The target is HTH LytTR-type domain-containing protein, from Idiomarinaceae.
Target sequence: MTTPINYIPVKSIGRIRFIAVDDIVWIKGAANYVEIHLPDGMVLHRETLSSLEERLDPELFVRVHRSAIVNIEHLHEITSELGRYSLVELKNGQEIRIGNAYRRDLFQSLGLDAVS
Starting binder sequence: HNKKLKKFSEKELKEGLKEAQVMLKDLEEMFKKFGPDASMFKNLMPFFGGYLDGLKDQVTTPEFKKKWNELKSSFEELKKKAKAAQ

The two are predicted to dock like this:
Amino acid sequence: MTTPINYIPVKSIGRIRFIAVDDIVWIKGAANYVEIHLPDGMVLHRETLSSLEERLDPELFVRVHRSAIVNIEHLHEITSELGRYSLVELKNGQEIRIGNAYRRDLFQSLGLDAVS
Amino acid sequence: HNKKLKKFSEKELKEGLKEAQVMLKDLEEMFKKFGPDASMFKNLMPFFGGYLDGLKDQVTTPEFKKKWNELKSSFEELKKKAKAAQ
């Protein structure tokens, strides 16, 4: 049994910065690194997106793309392309494409099970 | 804590140089896999440069200077390859 983390410890030489997960807007990943996007900037952190996903609260943080996790509390709208809902827009204006493999879980988390 | 007077212990410097080696390897693999125009590569390159520069004034022993110089040289070679590939 694991409890979701409340802080991400981001290490640098002689220093650890604790990022409150409540401040996180969204997380972008590639290879062994993530960009942790906050309202006032971005922090680079060495961890895979999948590893970080496992440590975050799945009721608040949802994988929307192979390279993106969003905080549902920062979600503004989902918009359609060619009759299919395919883009997430966050309250800060960021747009993120919904990956096909992640659609079902995303829509279930949002209470939109009938939409595909 | 006054960042102007911050000094790293020998253990912290050794770990910092080891972490720099890991980051450089990751950058090289990222360049190979995704090329120089990938968003994450472009963000990590200046981050790594700043990390190395932050260590420069504190690597005073011959051993640490040698390791720092090797990392810096490899980083400059990576920058050269990335520029040529654009």
């Amino acid at each position: 049994m694991t409890t979701p983390i409340n802080y991400i410890p981001v290490k640098s030489i002689g220093r650890i910065r604790f990022i409150a997960v409540d401040d996180i807007v969204w997380i972008k990943g590639a290879a062994n690194y993530v960009e942790i996007h906050l309202p006032d900037g971005m922090v680079l952190h060495r961890e895979t997106l999948s590893s970080l996903e496992e440590r975050l609260d799945p009721e608040l943080f949802v994988r929307v793309h192979r390279s993106a996790i969003v905080n549902i509390e920062h979600l503004h709208e989902i918009t359609s392309e060619l009759g299919r809902y395919s883009l997430v827009e966050l309250k800060n204006g960021q747009e993120i494409r919904i990956g096909n493999a992640y659609r079902r879980d995303l829509f279930q988390s949002l209470g939109l099970d009938a939409v595909s | 804590h006054n960042k102007k007077l911050k000094k790293f212990s020998e253990k912290e410097l050794k770990e910092g140089l080891k972490e720099a080696q890991v980051m450089l390897k990751d950058l090289e693999e990222m360049f190979k896999k995704f090329g120089p125009d990938a968003s994450m590569f472009k963000n990590l390159m200046p981050f790594f440069g700043g990390y190395l520069d932050g260590l420069k004034d504190q690597v005073t022993t011959p051993e640490f200077k040698k390791k720092w110089n090797e990392l810096k040289s490899s980083f400059e070679e990576l920058k050269k390859k990335a520029k040529a590939a654009q």

Everything below, complex structures and binding outcomes alike, is a computer model's prediction, and none of it has been measured in a laboratory.

## Lys3Thr with Ser39Gly

Which direction does binding move with Lys3Thr and Ser39Gly made together in the starting design, the current lead? Nowhere; predicted binding stays flat, and the lead is kept. Binder Lys3, in the N-terminal loop, sits near the target's Arg15, a like charge. Thr3 removes that clash but makes no steady contact of its own. Ser39, in helix 2, hydrogen-bonds to target Lys28, while Gly39 has no side chain to do so and only grazes Glu35. Relief at one position may offset loss at the other, though the pair cannot be separated.

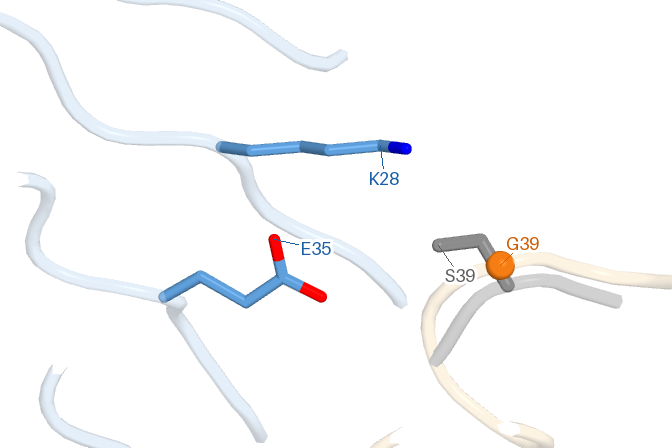
Ser39Gly in close-up, with the old side chain gray, the new one orange, and target residues Lys28 and Glu35 blue. In every panel, a dashed line is a polar contact in that particular model; some don't hold up in repeat predictions, and the text doesn't count them.

## Asp37Asn with Phe64His

Should Asp37Asn and Phe64His go into the affinity-maturation round? Optional; predicted binding seems unaffected, and the current lead stays as it was. Asp37 lies in the loop before helix 2 and Phe64 in helix 3. Neither has a steady contact with the target, and neither do Asn37 and His64. The first replacement removes a charge and the second swaps a greasy ring for a more polar one, but with no target residue in reach, little change at the interface is to be expected.

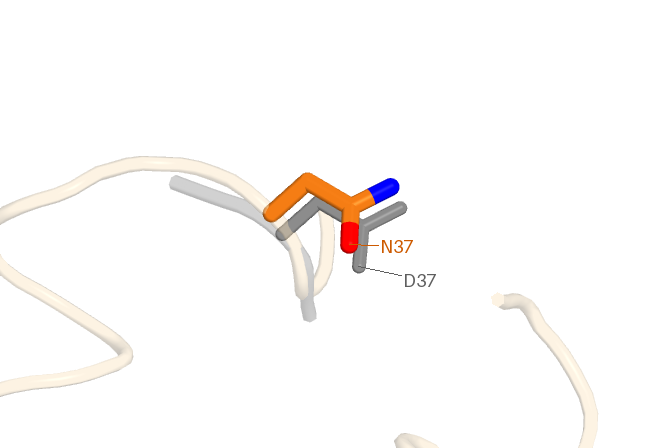
Asp37Asn in close-up, with no target residue near enough to be drawn.

## Tyr51Glu with Leu55Ala

Describe the change in predicted affinity resulting from Tyr51Glu and Leu55Ala. Predicted affinity falls, and the current lead is retained. Both positions are in helix 2, near target Ile13. Tyr51 only grazes that residue; Glu51 gains a salt bridge with target Arg15, contacts Ser12, and hydrogen-bonds to both Ser12 and the backbone of Ile13. Ala55 still touches Ile13, as Leu55 does, but is much smaller. The likely cost is lost greasy surface beside Ile13, which the new polar contacts do not appear to repay. Which replacement does more harm is unresolved.

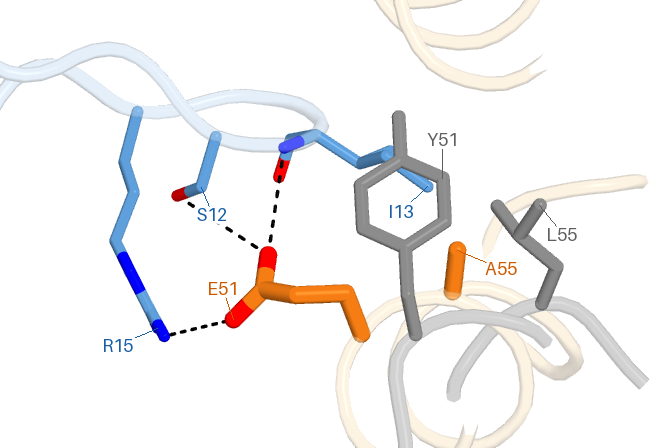
Tyr51Glu and Leu55Ala in close-up, with target residues Ser12, Ile13 and Arg15.

## Gly16Glu

Say we engineered Gly16Glu into the binder. Gain, loss, or no real change in binding? A gain, by prediction, so this candidate becomes the current lead. Gly16, in helix 1, just grazes target Ile13. Glu16 forms a salt bridge with target Lys11, lies against Ile13, and hydrogen-bonds to the backbone of Gly14, a bond that binder Lys6 gives up. Elsewhere, Leu5 now reaches Ile13, Asn43 reaches Leu44, and Tyr51 hydrogen-bonds to Lys11. The probable reason is charge: an acidic side chain suits a spot beside a lysine, where glycine offers nothing.

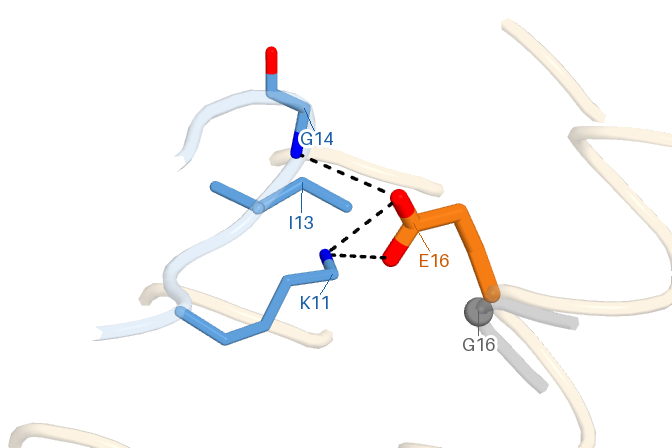
Gly16Glu in close-up, with target residues Lys11, Ile13 and Gly14.

## Tyr51Thr with Leu55Phe

Does the pairing of Tyr51Thr and Leu55Phe improve complementarity at the interface with the target? No, predicted binding worsens by a large margin, and the Glu16 lead remains. In that lead, Tyr51 hydrogen-bonds to target Lys11 and lies against Ser12 and Ile13, while Leu55 also covers Ile13. For this candidate the model cannot place the binder reliably, so there are no new contacts to read. Thr51 is smaller and lacks the aromatic ring, and Phe55 is bulkier than leucine; either could disturb the fit around Ile13.

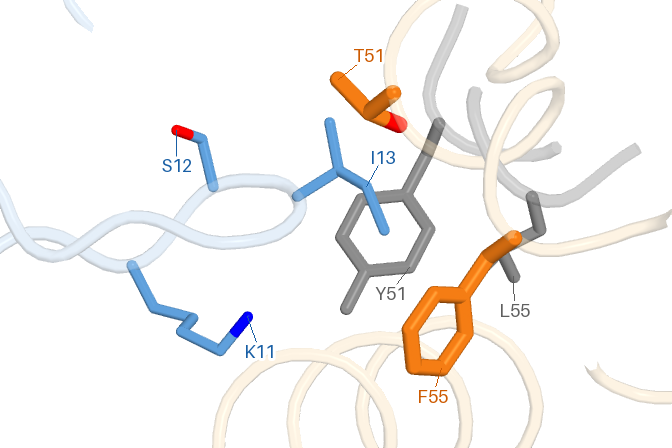
Tyr51Thr and Leu55Phe, the variant laid onto the earlier design's pose, with target residues Lys11, Ser12 and Ile13.

## Phe64His

If we make Phe64His on its own, do we lose affinity? Yes, predicted affinity falls, and the current lead stands. Neither Phe64 nor His64, out on helix 3, has a steady contact with the target. The one listed interface change is distant: Tyr51 loses its hydrogen bond to target Lys11. The contacts do not really explain the drop. Paired with Asp37Asn in the starting design, the same replacement was predicted to be neutral, so its effect may depend on the surrounding sequence.

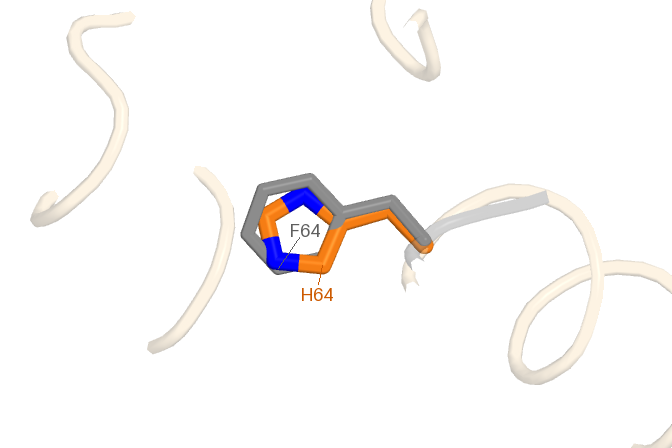
Phe64His in close-up, with no target residue near enough to be drawn.

## Asn43Lys

Which direction does binding move with Asn43Lys? Nowhere; it is predicted to stay flat, and the lead is unchanged. Asn43, in helix 2, hydrogen-bonds to target Glu35 and touches Met42 and Leu44. Lys43 gives up those two neighbors but forms a salt bridge with Glu35. Away from the site, Met40 loses Gly29 and Tyr51 loses its hydrogen bond to Lys11. A positive charge facing an acidic residue plausibly makes up for the contacts that disappear.

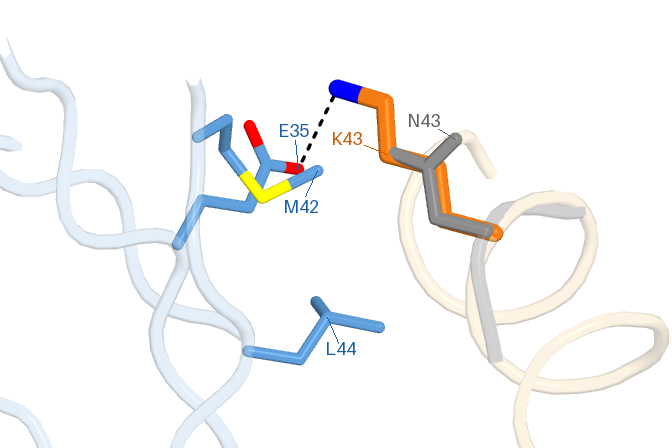
Asn43Lys in close-up, with target residues Glu35, Met42 and Leu44.

## Phe8Leu

Should Phe8Leu go into the affinity-maturation round? No; it is predicted to undermine binding, and the current lead is kept. Phe8, in the N-terminal loop, lies firmly against target Ile13 and Gly14. Leu8 merely brushes both. Two other contacts go as well: Asn43 with Leu44, and the Tyr51 hydrogen bond to Lys11. Leucine is still greasy, but it is smaller and has no ring, so it probably covers less of this patch.

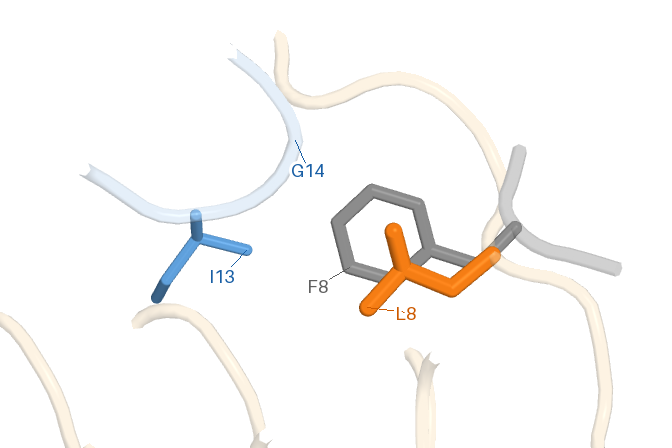
Phe8Leu in close-up, with target residues Ile13 and Gly14.

## Met30Phe with Tyr51Phe

Describe the change in predicted affinity resulting from Met30Phe and Tyr51Phe. Predicted affinity falls, so the lead does not change. In helix 1, binder Met30 skims target Ala30, Ala31 and Tyr33; Phe30 settles more firmly on the two alanines. In helix 2, Phe51 keeps Ile13 but loses Ser12 and the hydrogen bond to Lys11. Asn43 also loses Leu44. Phenylalanine lacks tyrosine's hydroxyl, which may matter next to polar Lys11 and Ser12, although the paired change leaves the blame shared.

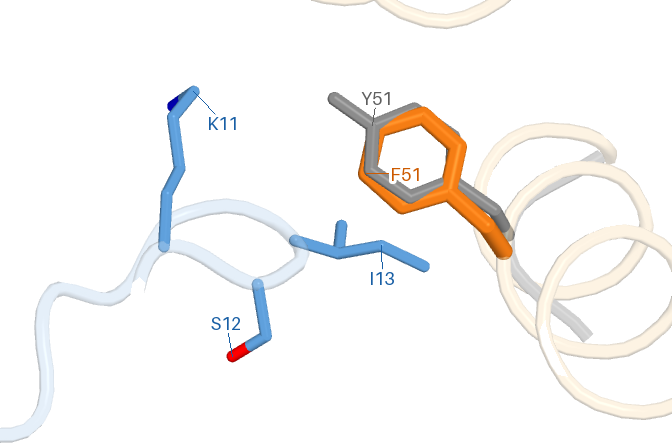
Tyr51Phe in close-up, with target residues Lys11, Ser12 and Ile13.

## Val22Thr with Phe34Leu

Say we engineered Val22Thr and Phe34Leu into the binder. Gain, loss, or no real change in binding? A predicted gain, and both replacements are carried forward in a new current lead. Both positions are in helix 1. Val22 just grazes target Arg46, whereas Thr22 makes fuller contact with it. Phe34 skims Ala31, and Leu34 has no steady contact. Phe47 also picks up Ser12. Threonine's polar group may sit more comfortably beside a charged arginine than valine does, but the two replacements earn the gain only jointly.

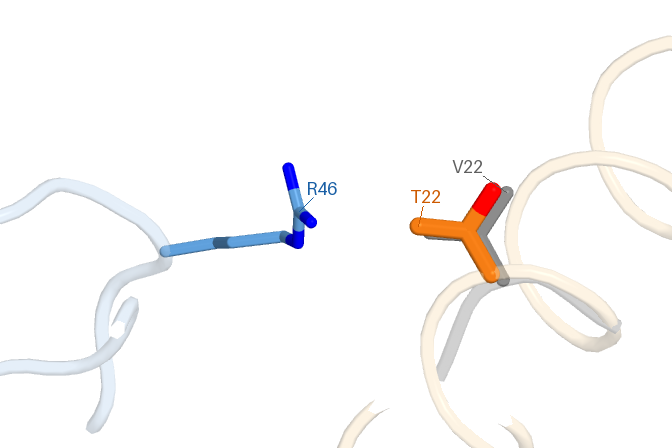
Val22Thr in close-up, with target residue Arg46.

## Asp37Tyr with Gly50Tyr

Does the combination of Asp37Tyr and Gly50Tyr improve complementarity at the interface with the target? No, predicted binding worsens greatly, and the lead is retained. Tyr37 gains a contact with target Ala31 that Asp37 lacks, and Ser39 gains a hydrogen bond to Lys28, while Met40 loses Gly29. Position 50, in helix 2, touches nothing on the target before or after. These contacts do not account for so large a drop. One possibility is that a bulky tyrosine in place of Gly50 disturbs the binder itself.

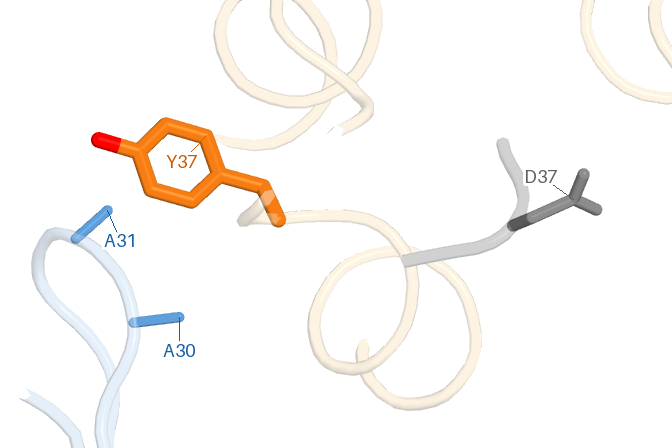
Asp37Tyr in close-up, the old binder laid onto the new pose, with target residues Ala30 and Ala31.

## Gly54Ala with Glu77Ala

If we make Gly54Ala and Glu77Ala, do we lose affinity? No, predicted affinity is kept, though not raised, and the current lead stays. Gly54, in helix 2, grazes target Ile13; Ala54 touches it more fully. Glu77, in helix 3, is clear of the target, as is Ala77. Meanwhile Phe47 loses its contact with Ser12. Alanine's methyl group adds only a little greasy surface, which may be too little to shift the balance.

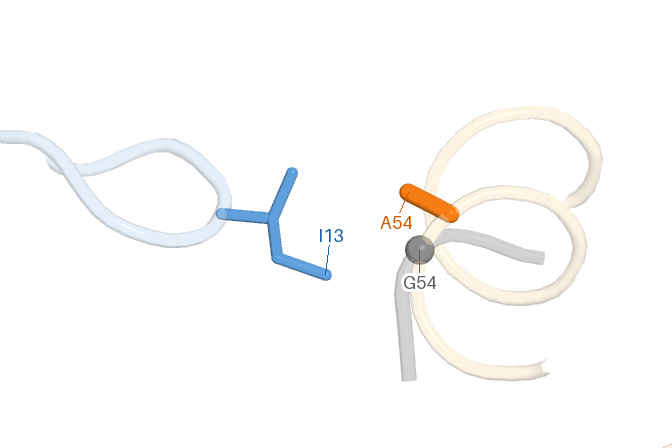
Gly54Ala in close-up, with target residue Ile13.

## Asp26Val with Leu55Phe

Which direction does binding move with Asp26Val and Leu55Phe? Downward, and by a large predicted margin; the lead is kept. Asp26, in helix 1, hydrogen-bonds to target Tyr33, lies against it, and forms a salt bridge with Arg46. Leu55 covers Ile13. The model finds no dependable placement for this candidate, so its new contacts are unknown. Valine has neither charge nor hydrogen-bonding group, so it cannot replace what Asp26 does. Leu55Phe may contribute too, having also been present in the earlier failed placement.

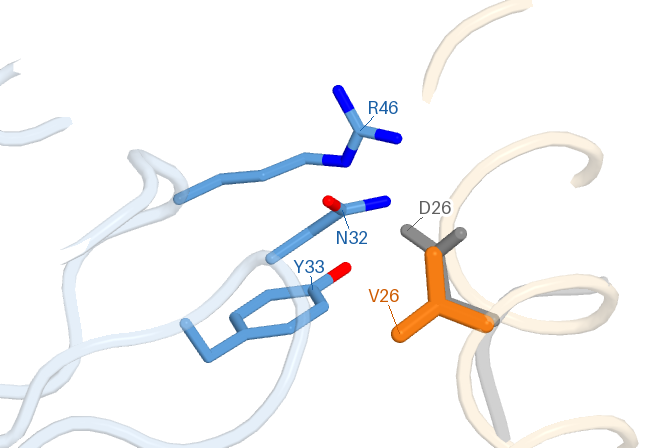
Asp26Val, the variant laid onto the earlier design's pose, with target residues Asn32, Tyr33 and Arg46.

## Phe8Tyr

Should Phe8Tyr go into the affinity-maturation round? No; it is predicted to undermine binding severely, and the current lead remains. Tyr8 gains a hydrogen bond to the backbone of target Gly14 but loses Phe8's broad contact with Ile13 and Gly14. The surroundings loosen as well: Glu16 leaves Ile13, and both Phe47 and Tyr51 leave Ser12. The added hydroxyl makes the ring more polar, which probably suits greasy Ile13 less well.

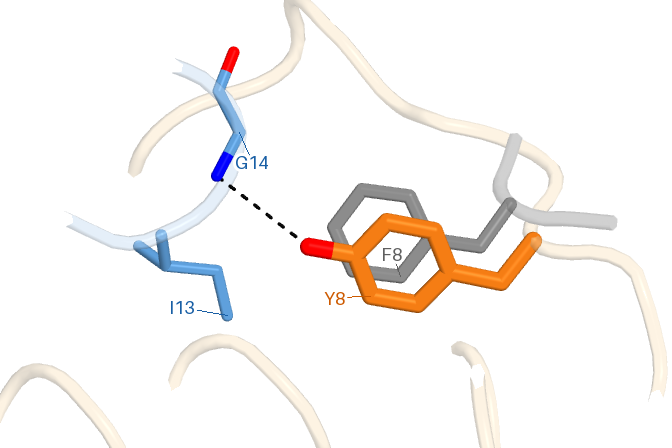
Phe8Tyr in close-up, with target residues Ile13 and Gly14.

## Asn43Ser with Tyr51Phe

Describe the change in predicted affinity resulting from Asn43Ser and Tyr51Phe. Predicted affinity falls, and the lead holds. Ser43 keeps the hydrogen bond to target Glu35 and the contact with Leu44 but no longer reaches Met42. Phe51 stays on Ile13 and loses Ser12. Ser39 gains a hydrogen bond to Lys28, while Glu16 loses Ile13 and Phe47 loses Ser12. Serine is shorter than asparagine, and phenylalanine lacks the hydroxyl; either or both may be responsible.

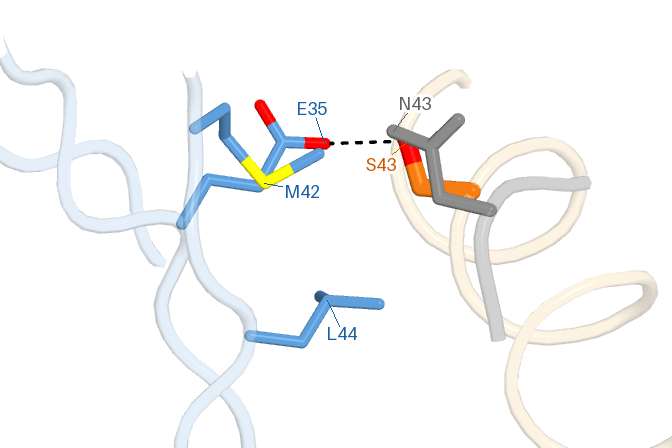
Asn43Ser in close-up, with target residues Glu35, Met42 and Leu44.

## Lys3Gln with Glu16Asp

Say we engineered Lys3Gln and Glu16Asp into the binder. Gain, loss, or no real change in binding? A loss, predicted to be large, so the lead is untouched. Gln3 ends the like-charge approach to target Arg15 but makes no steady contact. Asp16 keeps the salt bridge with Lys11 yet loses Ile13 and the hydrogen bond to the Gly14 backbone. Asn43 loses Leu44, and Phe47 and Tyr51 lose Ser12. Aspartate has the same charge on a shorter side chain, so reach may be what is missing.

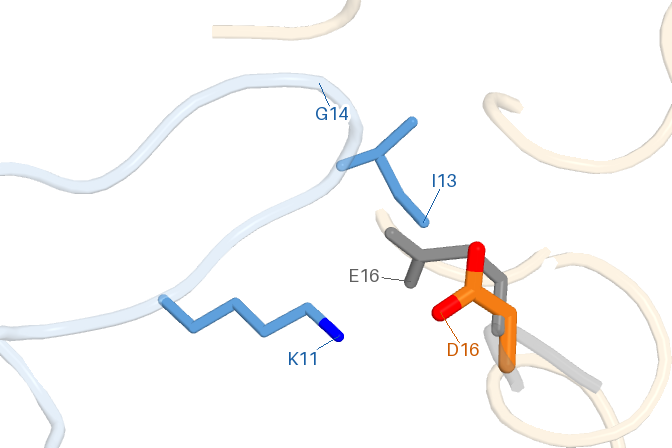
Glu16Asp in close-up, with target residues Lys11, Ile13 and Gly14.

## Glu19Thr with Trp68Phe

Does adding Glu19Thr and Trp68Phe improve complementarity at the interface with the target? Yes, predicted binding improves, and this candidate becomes the current lead. The contacts say little about why. Glu19, in helix 1, only skims target Arg46, and Thr19 only skims Lys11. Position 68, in helix 3, has no steady contact with either side chain. The benefit may come from within the binder, but nothing here shows that, or which replacement matters.

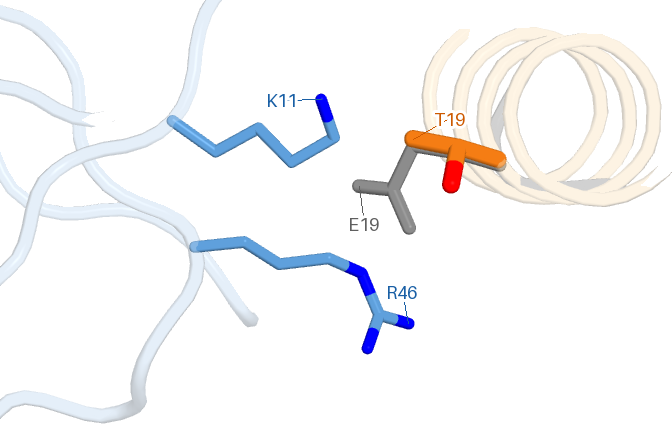
Glu19Thr in close-up, with target residues Lys11 and Arg46.

## Lys42Asn with Asn43Lys

If we make Lys42Asn and Asn43Lys, do we lose affinity? No, predicted affinity is kept, and so is the lead. Position 42, in helix 2, has no steady target contact before or after. Lys43 again exchanges Met42 and Leu44 for a salt bridge with target Glu35. Tyr51 gains a hydrogen bond to Lys11, while Ser39 loses its bond to Glu35 and Met40 loses Gly29. As before, opposite charges at position 43 may balance the lost contacts.

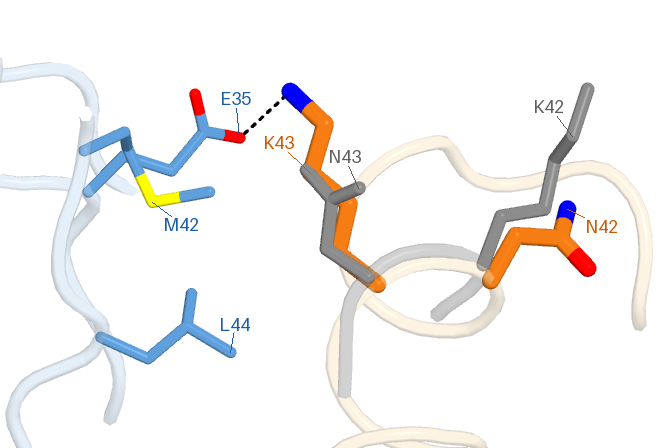
Asn43Lys and Lys42Asn in close-up, with target residues Glu35, Met42 and Leu44.

## Phe8Leu in the present lead

Which direction does binding move with Phe8Leu, now made in the lead carrying Thr19 and Phe68? Downward, with a large predicted loss, so that lead stands. Leu8 loses target Ile13 and only brushes Gly14, and Phe47 loses Ser12. The direction matches the earlier test of this replacement, and the drop is more severe. Leucine's smaller, ringless side chain again seems a poor substitute for phenylalanine.

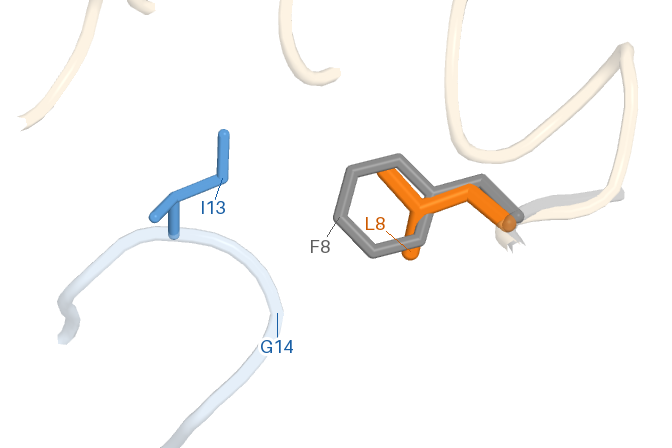
Phe8Leu in close-up, with target residues Ile13 and Gly14.

## What this target wants from a binder

The best design overall is the lead that carries Gly16Glu, Val22Thr, Phe34Leu, Glu19Thr and Trp68Phe. It is predicted to bind far better than the starting design.
Final binder sequence: HNKKLKKFSEKELKEELKTAQTMLKDLEEMFKKLGPDASMFKNLMPFFGGYLDGLKDQVTTPEFKKKFNELKSSFEELKKKAKAAQ

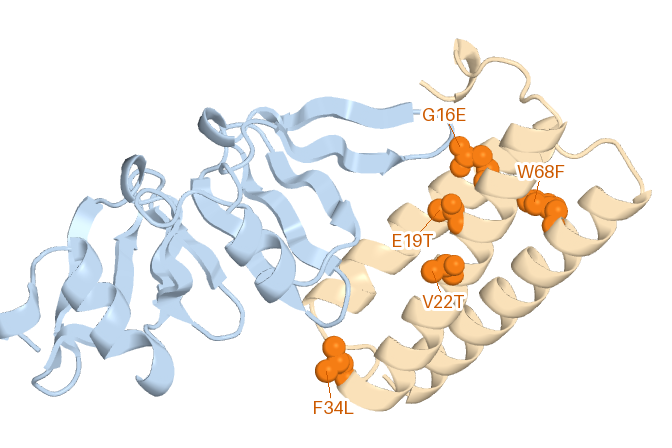
The whole final complex, with the target pale blue, the binder pale orange, and side chains that differ from the start shown as orange spheres.

The predictions favor a greasy, well-filled surface around target Ile13, edged with matched charges. Position 8 gives the firmest lesson: it wants phenylalanine, since leucine and tyrosine each lose ground when tried alone. Position 16 wants a glutamate to meet Lys11; it beats glycine on its own, while aspartate fails only in company with Lys3Gln.

Tyrosine at 51 and leucine at 55 look worth keeping. Every substitute at either position loses, but always alongside another change. Asp26 answers both Tyr33 and Arg46, and its one replacement, also paired, fares very badly. Position 43 is more forgiving: asparagine or lysine can serve Glu35, while serine loses ground in a pair. Met40, Leu44 and Phe47 supply further greasy contacts, but no replacement tests them.

Threonines at 22 and 19 come with gains shared with Phe34Leu and Trp68Phe, so their own worth is unsettled. The things to avoid are trimming or adding polarity to the ring at 8, giving up the charge at 26, and placing tyrosines at 37 and 50 together. Positions away from the target also deserve care: Phe64His is neutral in one setting and harmful in another, without a contact to explain it.